Side-chain swaps in an antibody Fv directed at a Lactococcus XRE family transcriptional regulator

The target, from a Lactococcus XRE family transcriptional regulator, had the sequence: MTKTKLQIMREKKGLTVEQLVDKMFEEDVSKNVNFYLKIRLINKKLINLLENKVDPELGEHLIKHSYEEFAQALGCSVDELVEE

The starting antibody Fv had the sequence: VH: QVQLVQSGAEVKKPGASVKVSCKASGYTFTDNPMHWVRQAPGQGLEWVGWIDPDNGRTFYAQKFRGRVTMTRDTSISTAYMELSRLRSDDTAVYYCARELDPSDSYSPLLNPWGRGTLVTVSS VL: QAVLTQPPSVSGAPGQRVTISCTGSSSNIGAGFGVHWYQQLPGTAPKLLIYENNNRPSGVPDRFSGSKSGTSASLAITGLQAEDEADYYCQSGDAIRKGPVFGGGTQLTVL

In silico complex, binder last:
Amino acid sequence: MTKTKLQIMREKKGLTVEQLVDKMFEEDVSKNVNFYLKIRLINKKLINLLENKVDPELGEHLIKHSYEEFAQALGCSVDELVEE
Amino acid sequence: QVQLVQSGAEVKKPGASVKVSCKASGYTFTDNPMHWVRQAPGQGLEWVGWIDPDNGRTFYAQKFRGRVTMTRDTSISTAYMELSRLRSDDTAVYYCARELDPSDSYSPLLNPWGRGTLVTVSS
Amino acid sequence: QAVLTQPPSVSGAPGQRVTISCTGSSSNIGAGFGVHWYQQLPGTAPKLLIYENNNRPSGVPDRFSGSKSGTSASLAITGLQAEDEADYYCQSGDAIRKGPVFGGGTQLTVL
Repeated sequence: MTKTKLQIMREKKGLTVEQLVDKMFEEDVSKNVNFYLKIRLINKKLINLLENKVDPELGEHLIKHSYEEFAQALGCSVDELVEE
Repeated sequence: QVQLVQSGAEVKKPGASVKVSCKASGYTFTDNPMHWVRQAPGQGLEWVGWIDPDNGRTFYAQKFRGRVTMTRDTSISTAYMELSRLRSDDTAVYYCARELDPSDSYSPLLNPWGRGTLVTVSS
Repeated sequence: QAVLTQPPSVSGAPGQRVTISCTGSSSNIGAGFGVHWYQQLPGTAPKLLIYENNNRPSGVPDRFSGSKSGTSASLAITGLQAEDEADYYCQSGDAIRKGPVFGGGTQLTVL
């Protein structure tokens, strides 16, 4: 099975999916524990869906926004992450 | 009684900066995040960001990143929002709102709200 | 562009029932974030009306109620009174935007 560009780049940077999600939040928010735990779980699920070519049913605009966030966290361009 | 008292109305020119204050009383200021939400005349509510007063950490809506700075002074229980490089579409009422910490909520719950600070940006 | 979709206006006569819809998506209401409702009387700050879908804070009359199903939420107002004339906003958390998101607001007119 061919790995997606997102998975290849994440693994090249030495990050687990959880660690990529952690980088997307550069800050620890202790007062909002429940909200941020839920956000992290959803973004972890989103990354797993995208890496396995499963449609997350979010619409193109939100998916594009997510790839911009991944690119920022991974220190690369969106073009290096999206499938052709 | 929990109160959020905001600074008075401001008139600014395009390109200037504005700093709005929000003084909290009736609770321990450092216990709860403080949010900033704006409302342009005749428009809806738009979230700007929040600050954790305990440690000064902030989280800004994408639209405002690079132009907004949120700070606080715990010695006087006051939160601040500064918006730079103002333009006419930044004209709005700016509210501070305390986030309640309900253990069973997964959405930020905002209660109470300050009365708002009108910021007018005009040439 | 509001993230959550509300009708721009609704109207009803005194004593009647009105509902205000709030439509979200899989990144917010559909992800299981709770929905809060705020009432904004003319010239005033928003006031918490309903929290976590269907809970009323102390002092809010029981003729205000909320519900949530799927990606949508609804505010119902029964026994409509003149003082209910206000703007109403729904709010959820959002996992992609990483913060609270609001509806565009609904202006309620009492005829």

The site was largely helical. Target Phe35, Tyr36, Ile39 and Ile42 offered a hydrophobic surface, bordered by a polar stretch from Glu27 to Asn34 and by Leu58, Leu62, His65 and Glu69. Initially, the heavy chain met target Lys31 and residues from Asn34 to Lys38, while the light chain covered Phe35, Ile39 and Ile42 and reached the region from Glu57 to Glu69. Numbering is sequential along each chain, with no antibody scheme applied. Nothing was assayed, and all structures and effects on binding were predicted by a model.

With heavy-chain P33S, R57K and S107T, the modelled complex seemed far more tightly bound. Heavy-chain Lys57 in CDR-H2 lay against target Glu27, a suitable neighbour for a positive charge, where the arginine had found no lasting partner. Heavy-chain Ser33 only grazed target Lys31, against which the proline had packed, and Thr107, like the serine before it, remained at the fringe of target Phe35. Elsewhere in that chain, the Thr30 backbone gained a hydrogen bond to target Lys31, Gln62 reached target His65, and Arg65 formed a salt bridge with target Glu69. The wider interface may explain the gain, although no swap could be credited alone. This variant became the parent sequence.

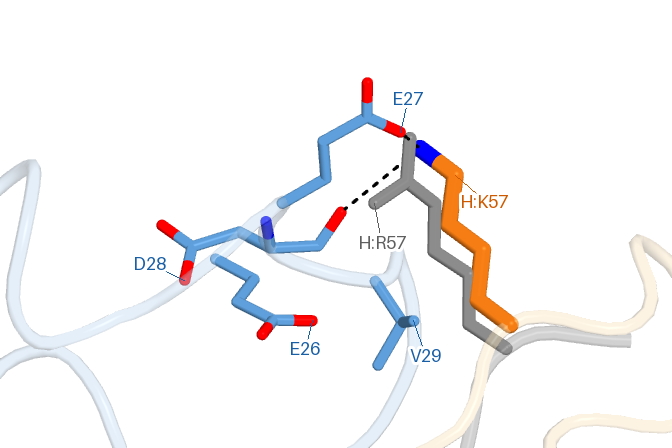
Heavy-chain R57K is shown near target Glu27 and Asp28, with the old side chain gray, the new one orange and target residues blue. The close-ups each come from a single predicted structure, whose polar contacts are dashed; the text follows the consensus of the predictions, so the two can differ.

Introduced into this parent, heavy-chain P108Y with light-chain G93M and A95W was a large setback for predicted binding. No reliable arrangement of the complex emerged. Heavy-chain Pro108 had rested on target Phe35, with light-chain Gly93 close by, while light-chain Ala95 had fitted against target Ile39 and Ile42. Every swap added bulk, probably more than this surface could accommodate.

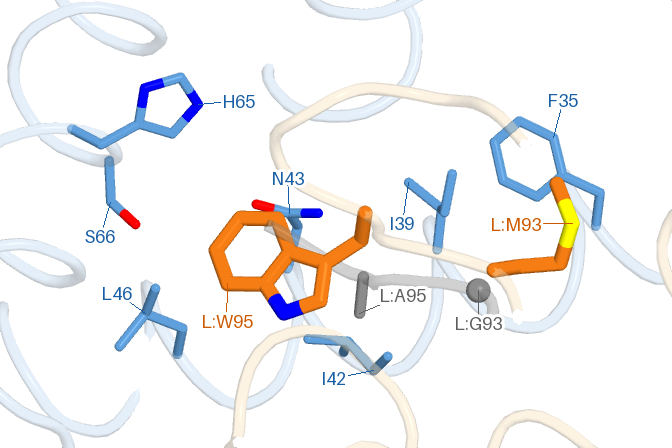
Light-chain A95W and G93M are shown with target Phe35, Ile39, Ile42 and Asn43.

Following heavy-chain K57S and F59V, the target was predicted to be bound less well than by the parent sequence. Heavy-chain Phe59 had lain against target Phe25 and Tyr36, whereas valine merely brushed target Val29. Heavy-chain Ser57 met target Asp28 instead of Glu27. A salt bridge gained between heavy-chain Asp54 and target Lys31 apparently did not compensate for shortening these side chains.

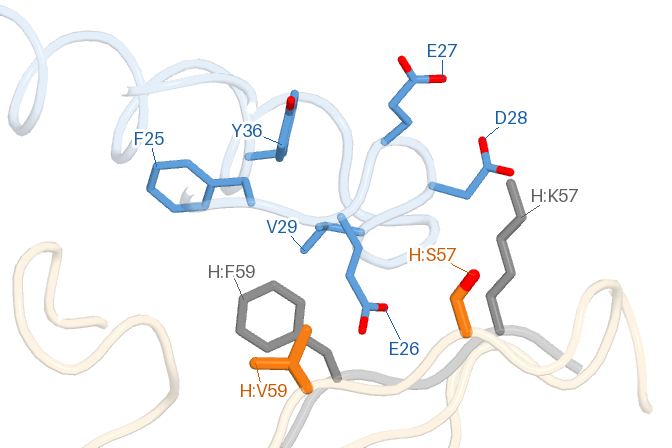
Heavy-chain F59V and K57S are shown with target Phe25, Glu27, Asp28, Val29 and Tyr36.

Heavy-chain Y106N with light-chain G34S was expected to strengthen binding. The smaller, polar Asn106 in CDR-H3 kept the tyrosine's contacts with target Asn34 and Lys38, and light-chain position 34 stayed out of steady contact. The heavy-chain Ser103 backbone gained a hydrogen bond to target Asn34, and light-chain Ile96 and Arg97 settled against target Leu62, although heavy-chain Lys57 and Phe59 lost packing. These mixed changes gave no clear explanation. Both swaps were carried forward.

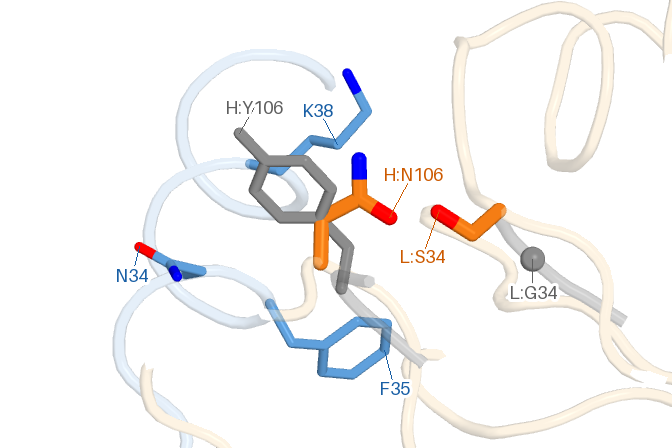
Heavy-chain Y106N and light-chain G34S are shown with target Asn34, Phe35 and Lys38.

Light-chain S27G and D94R were evaluated together, and the prediction was strongly unfavorable. The Fv could no longer be placed with confidence. Light-chain Ser27 had only skimmed target Leu58 and Leu62, as Asp94 had target Phe35 and Ile39, so lost contacts explained little. The charge reversal or the flexible glycine may have disturbed the loops.

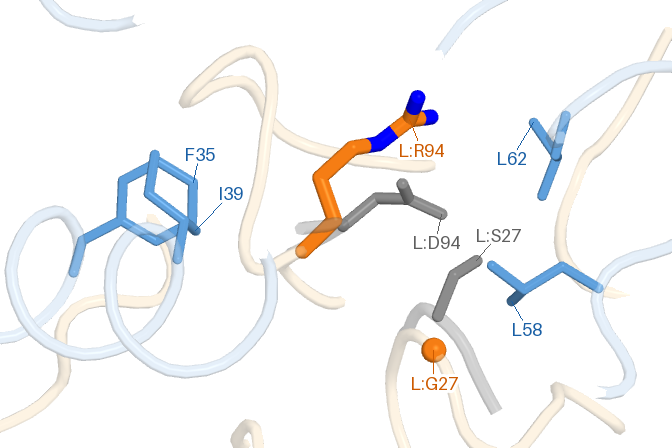
Light-chain D94R and S27G are overlaid on the parent's pose beside target Phe35, Ile39, Leu58 and Leu62.

With heavy-chain N111D and light-chain K98M, the computed complex seemed more tightly bound. Light-chain Lys98 in CDR-L3 had formed a salt bridge with target Glu69 and a hydrogen bond to the target Met24 backbone. Methionine gave these up but packed among target Met24, Phe25, Ile39 and Glu69, a mostly nonpolar setting that plausibly suited a flexible, uncharged chain. Heavy-chain position 111 made no stable contact before or after, though an indirect contribution remained possible. Among other changes, heavy-chain Asp52 and Gln62 gained hydrogen bonds to target Ser30 and the His65 backbone respectively, while light-chain Ser26 lost its bond to the target Glu57 backbone. This variant became the parent sequence.

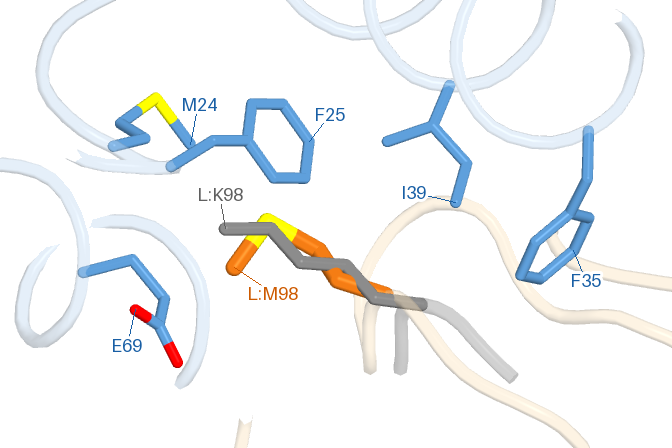
Light-chain K98M is shown among target Met24, Phe25, Ile39 and Glu69.

Introduced into this binder, heavy-chain D104H and S105N were roughly neutral for predicted binding. Both CDR-H3 positions stayed in glancing contact around target Asn34, which may explain their tolerance. Packing gained elsewhere, including heavy-chain Pro102 on target Asn32, came with losses such as heavy-chain Asn106 on target Lys38. The parent sequence was retained.

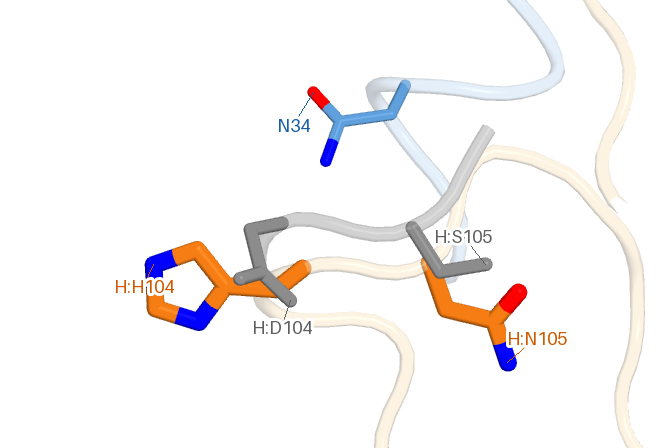
Heavy-chain S105N and D104H are shown beside target Asn34.

Following heavy-chain P108D and light-chain M98R, predicted binding was weaker than the parent's. The Fv adopted a different orientation, in which heavy-chain Asp108 paired with target Lys38 in place of the proline's contact with Phe35. Light-chain Arg98 left target Met24, Phe25 and Ile39 for Ile42, Leu46 and Ser66, and formed a salt bridge with target Glu69. The new charge pairs were apparently a poor exchange for the original nonpolar fit.

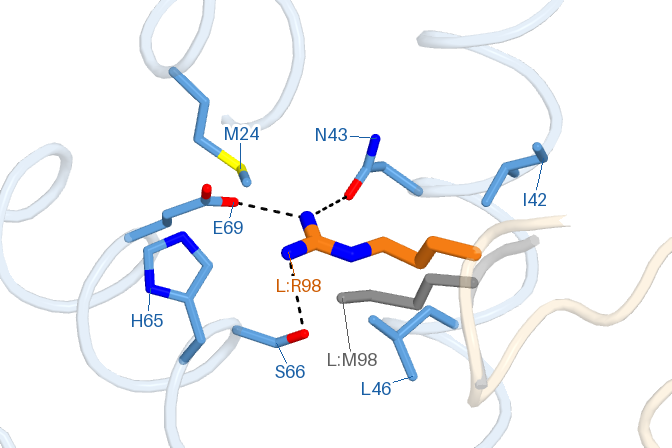
Light-chain M98R is shown with target Ile42, Asn43, Ser66 and Glu69, with the parent laid onto the variant's pose.

Light-chain A95V and I96L were expected to weaken binding greatly. Light-chain Val95 kept target Ile42 but lost the alanine's packing on Ile39 and backbone hydrogen bond to Asn43. Light-chain Leu96 kept target Leu58 but lost Leu62 and His65. The Fv shifted, and heavy-chain contacts with target Val29, Asn32 and Asn34 also disappeared. Both swaps preserved hydrophobicity, suggesting that this part of CDR-L3 depended on exact size and branching.

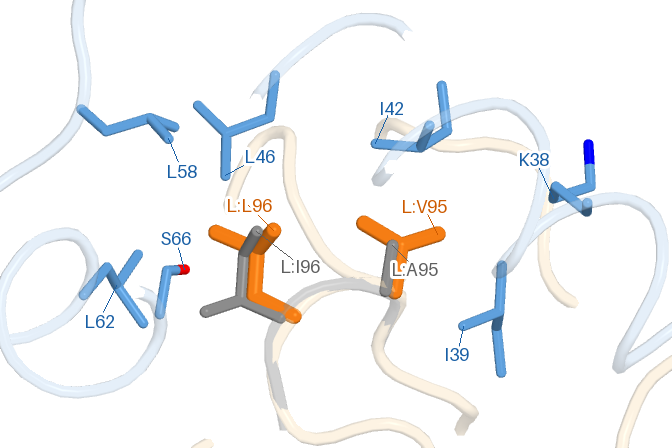
Light-chain I96L and A95V are shown with target Ile39, Ile42, Leu58 and Leu62.

Heavy-chain P108T was assessed with light-chain S27D and G93Q, and the computed effect was strongly unfavorable. The model found no dependable placement. Heavy-chain Pro108 and light-chain Gly93 had both adjoined target Phe35, where polar replacements may have fitted poorly. A contribution from light-chain position 27, previously at the edge of target Leu62, could not be excluded.

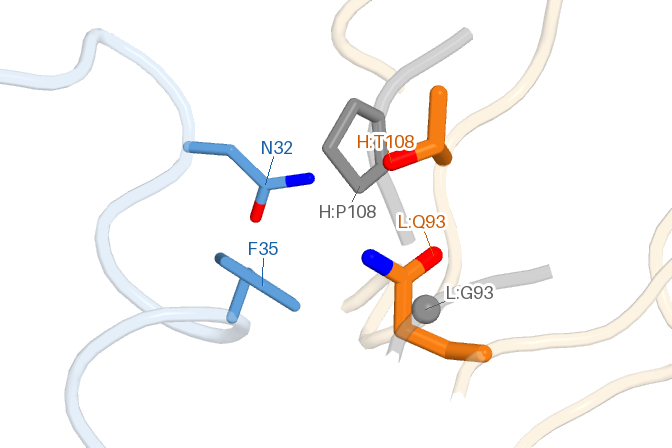
Heavy-chain P108T and light-chain G93Q are shown with target Asn32 and Phe35.

With heavy-chain W50I and E99Y, the modelled complex seemed far more loosely bound. Heavy-chain Trp50 had packed against target Val29 and Tyr36 and hydrogen-bonded to the latter, while heavy-chain Glu99 had hydrogen-bonded to target Asn32. Both replacements instead met target Phe35 in a rearranged complex. Isoleucine has neither the broad ring nor the side-chain donor of tryptophan, and the lost polar contacts may have helped to orient the Fv.

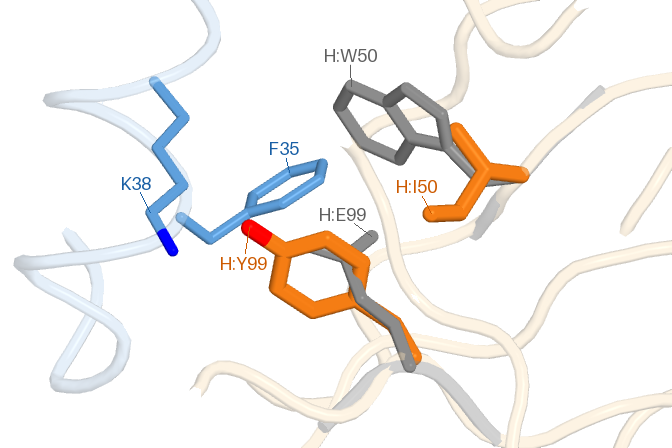
Heavy-chain W50I and E99Y are shown with target Phe35 and Lys38, with the parent laid onto the variant's pose.

Introduced together, heavy-chain S105Y and light-chain M98W were a setback for predicted binding. Heavy-chain Tyr105 remained as peripheral as the serine. Light-chain Trp98 kept the methionine's packing partners and added a backbone hydrogen bond to target Tyr36, so local contacts did not explain the decline. The added bulk may have acted at a distance, since heavy-chain Asp52 and Gln62 lost their hydrogen bonds to target Ser30 and the His65 backbone.

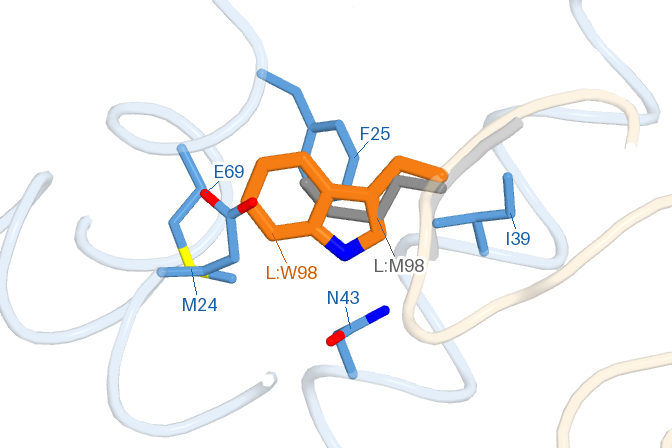
Light-chain M98W is shown among target Met24, Phe25, Ile39 and Glu69.

Following light-chain S27K and F33M, the target was predicted to be bound far less well than by the parent. No well-defined complex was obtained. Light-chain Phe33 in CDR-L1 had spanned target Phe35, Lys38, Ile39 and Ile42, whereas light-chain Ser27 had scarcely reached target Leu62. Loss of the flat ring was a plausible cause, although every variant altering position 27 had fared similarly.

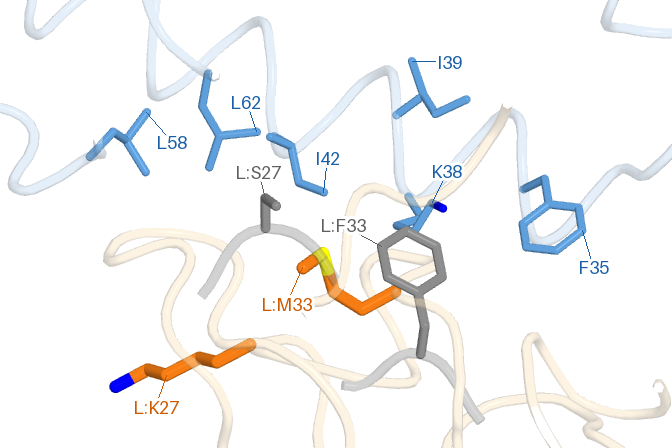
Light-chain F33M and S27K are shown with target Phe35, Lys38, Ile39, Ile42 and Leu62.

Heavy-chain T107D with light-chain F33W and A95V was expected to weaken binding severely. The position of the Fv was again uncertain. The light-chain swaps enlarged residues that had both lain against target Ile39 and Ile42, possibly crowding them. The heavy-chain swap added a charge where threonine had lightly touched target Asn32 and Phe35.

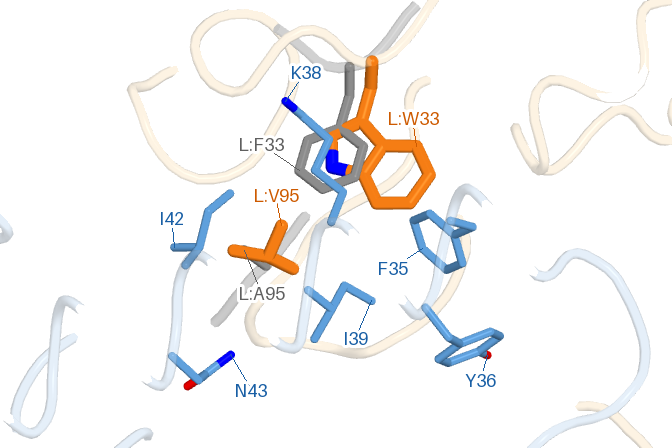
Light-chain F33W and A95V are overlaid on the parent's pose beside target Phe35, Lys38, Ile39 and Ile42.

Light-chain N53D and G93L were evaluated, and the prediction was strongly unfavorable. Position 53 in CDR-L2 made no persistent contact in either form. Light-chain Gly93 had just reached target Phe35, whereas leucine met target Ile42 in a different binding mode. As with methionine and glutamine there, lack of room was a reasonable inference, though none was tested alone.

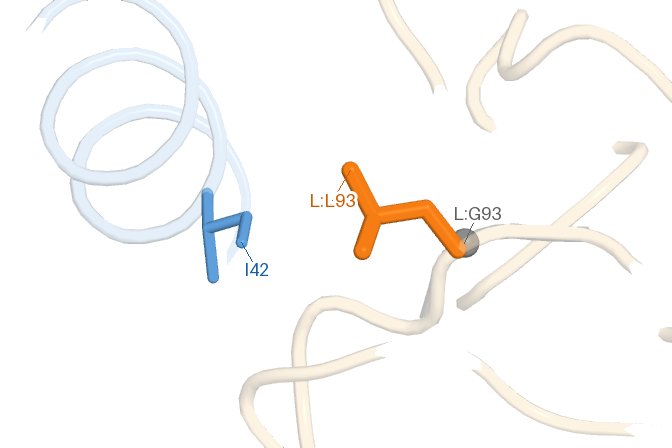
Light-chain G93L is shown beside target Ile42, with the parent laid onto the variant's pose.

With heavy-chain K57R and N106D, the computed complex seemed far more loosely bound. Heavy-chain Lys57 had formed a salt bridge with target Glu27, but in the reoriented complex arginine paired with target Asp28 and Glu69. Heavy-chain Asp106 left target Lys38 for Leu41 and a salt bridge with Lys45. Because arginine had been compatible with the starting orientation, the aspartate may have driven the move, but the swaps were not separated.

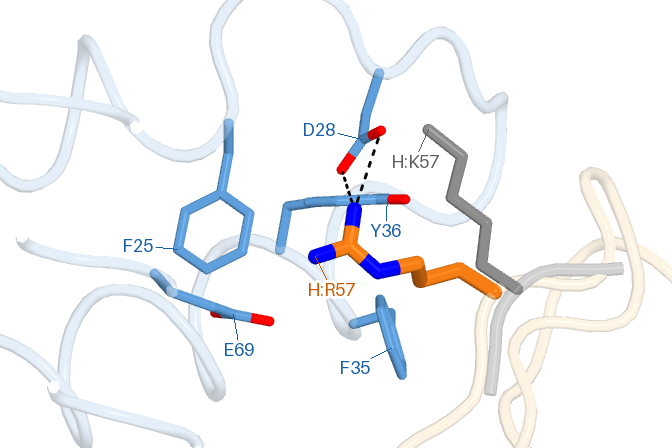
Heavy-chain K57R is shown with target Phe25, Asp28, Phe35 and Glu69, with the parent laid onto the variant's pose.

The best design carried heavy-chain P33S, R57K, Y106N, S107T and N111D with light-chain G34S and K98M. Its interface was modelled with confidence, and its predicted binding was far better than at the start. Its sequence was: VH: QVQLVQSGAEVKKPGASVKVSCKASGYTFTDNSMHWVRQAPGQGLEWVGWIDPDNGKTFYAQKFRGRVTMTRDTSISTAYMELSRLRSDDTAVYYCARELDPSDSNTPLLDPWGRGTLVTVSS VL: QAVLTQPPSVSGAPGQRVTISCTGSSSNIGAGFSVHWYQQLPGTAPKLLIYENNNRPSGVPDRFSGSKSGTSASLAITGLQAEDEADYYCQSGDAIRMGPVFGGGTQLTVL

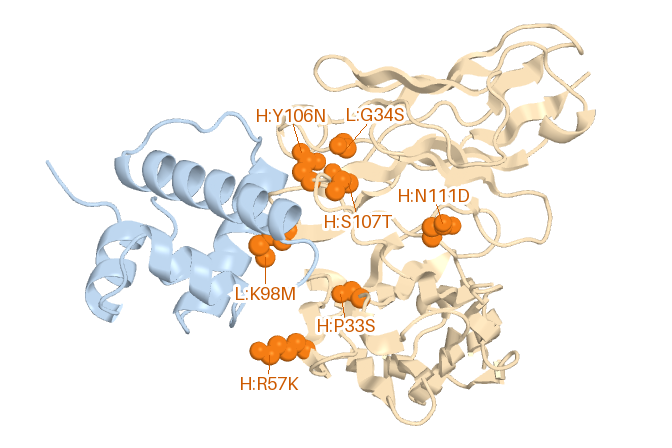
The final complex is shown with the target pale blue, the binder pale orange and side chains that differ from the start as orange spheres.

Overall, the predictions favored a closely fitted nonpolar centre over target Phe35, Ile39 and Ile42, formed by the ring of light-chain Phe33, a small light-chain Ala95 and heavy-chain Pro108, with light-chain Gly93 leaving room. Beside it, they favored the branching of light-chain Ile96 against target Leu58, Leu62 and His65, and a flexible, uncharged light-chain Met98 against target Met24 and Phe25. Heavy-chain Trp50 supplied a ring and a hydrogen bond for target Tyr36, and heavy-chain Phe59 a ring for target Phe25.

At the rim, the predictions favored polar partners, with heavy-chain Lys57, Asp52, Glu99, Asn106, Gln62 and Arg65 facing target Glu27, Lys31, Asn32, Lys38, His65 and Glu69, respectively. They disfavored added bulk or charge at the centre, even conservative reshaping of light-chain positions 95 and 96, and salt bridges gained by reorienting the Fv. Since the swaps always came in groups, each preference for an individual position remained an inference.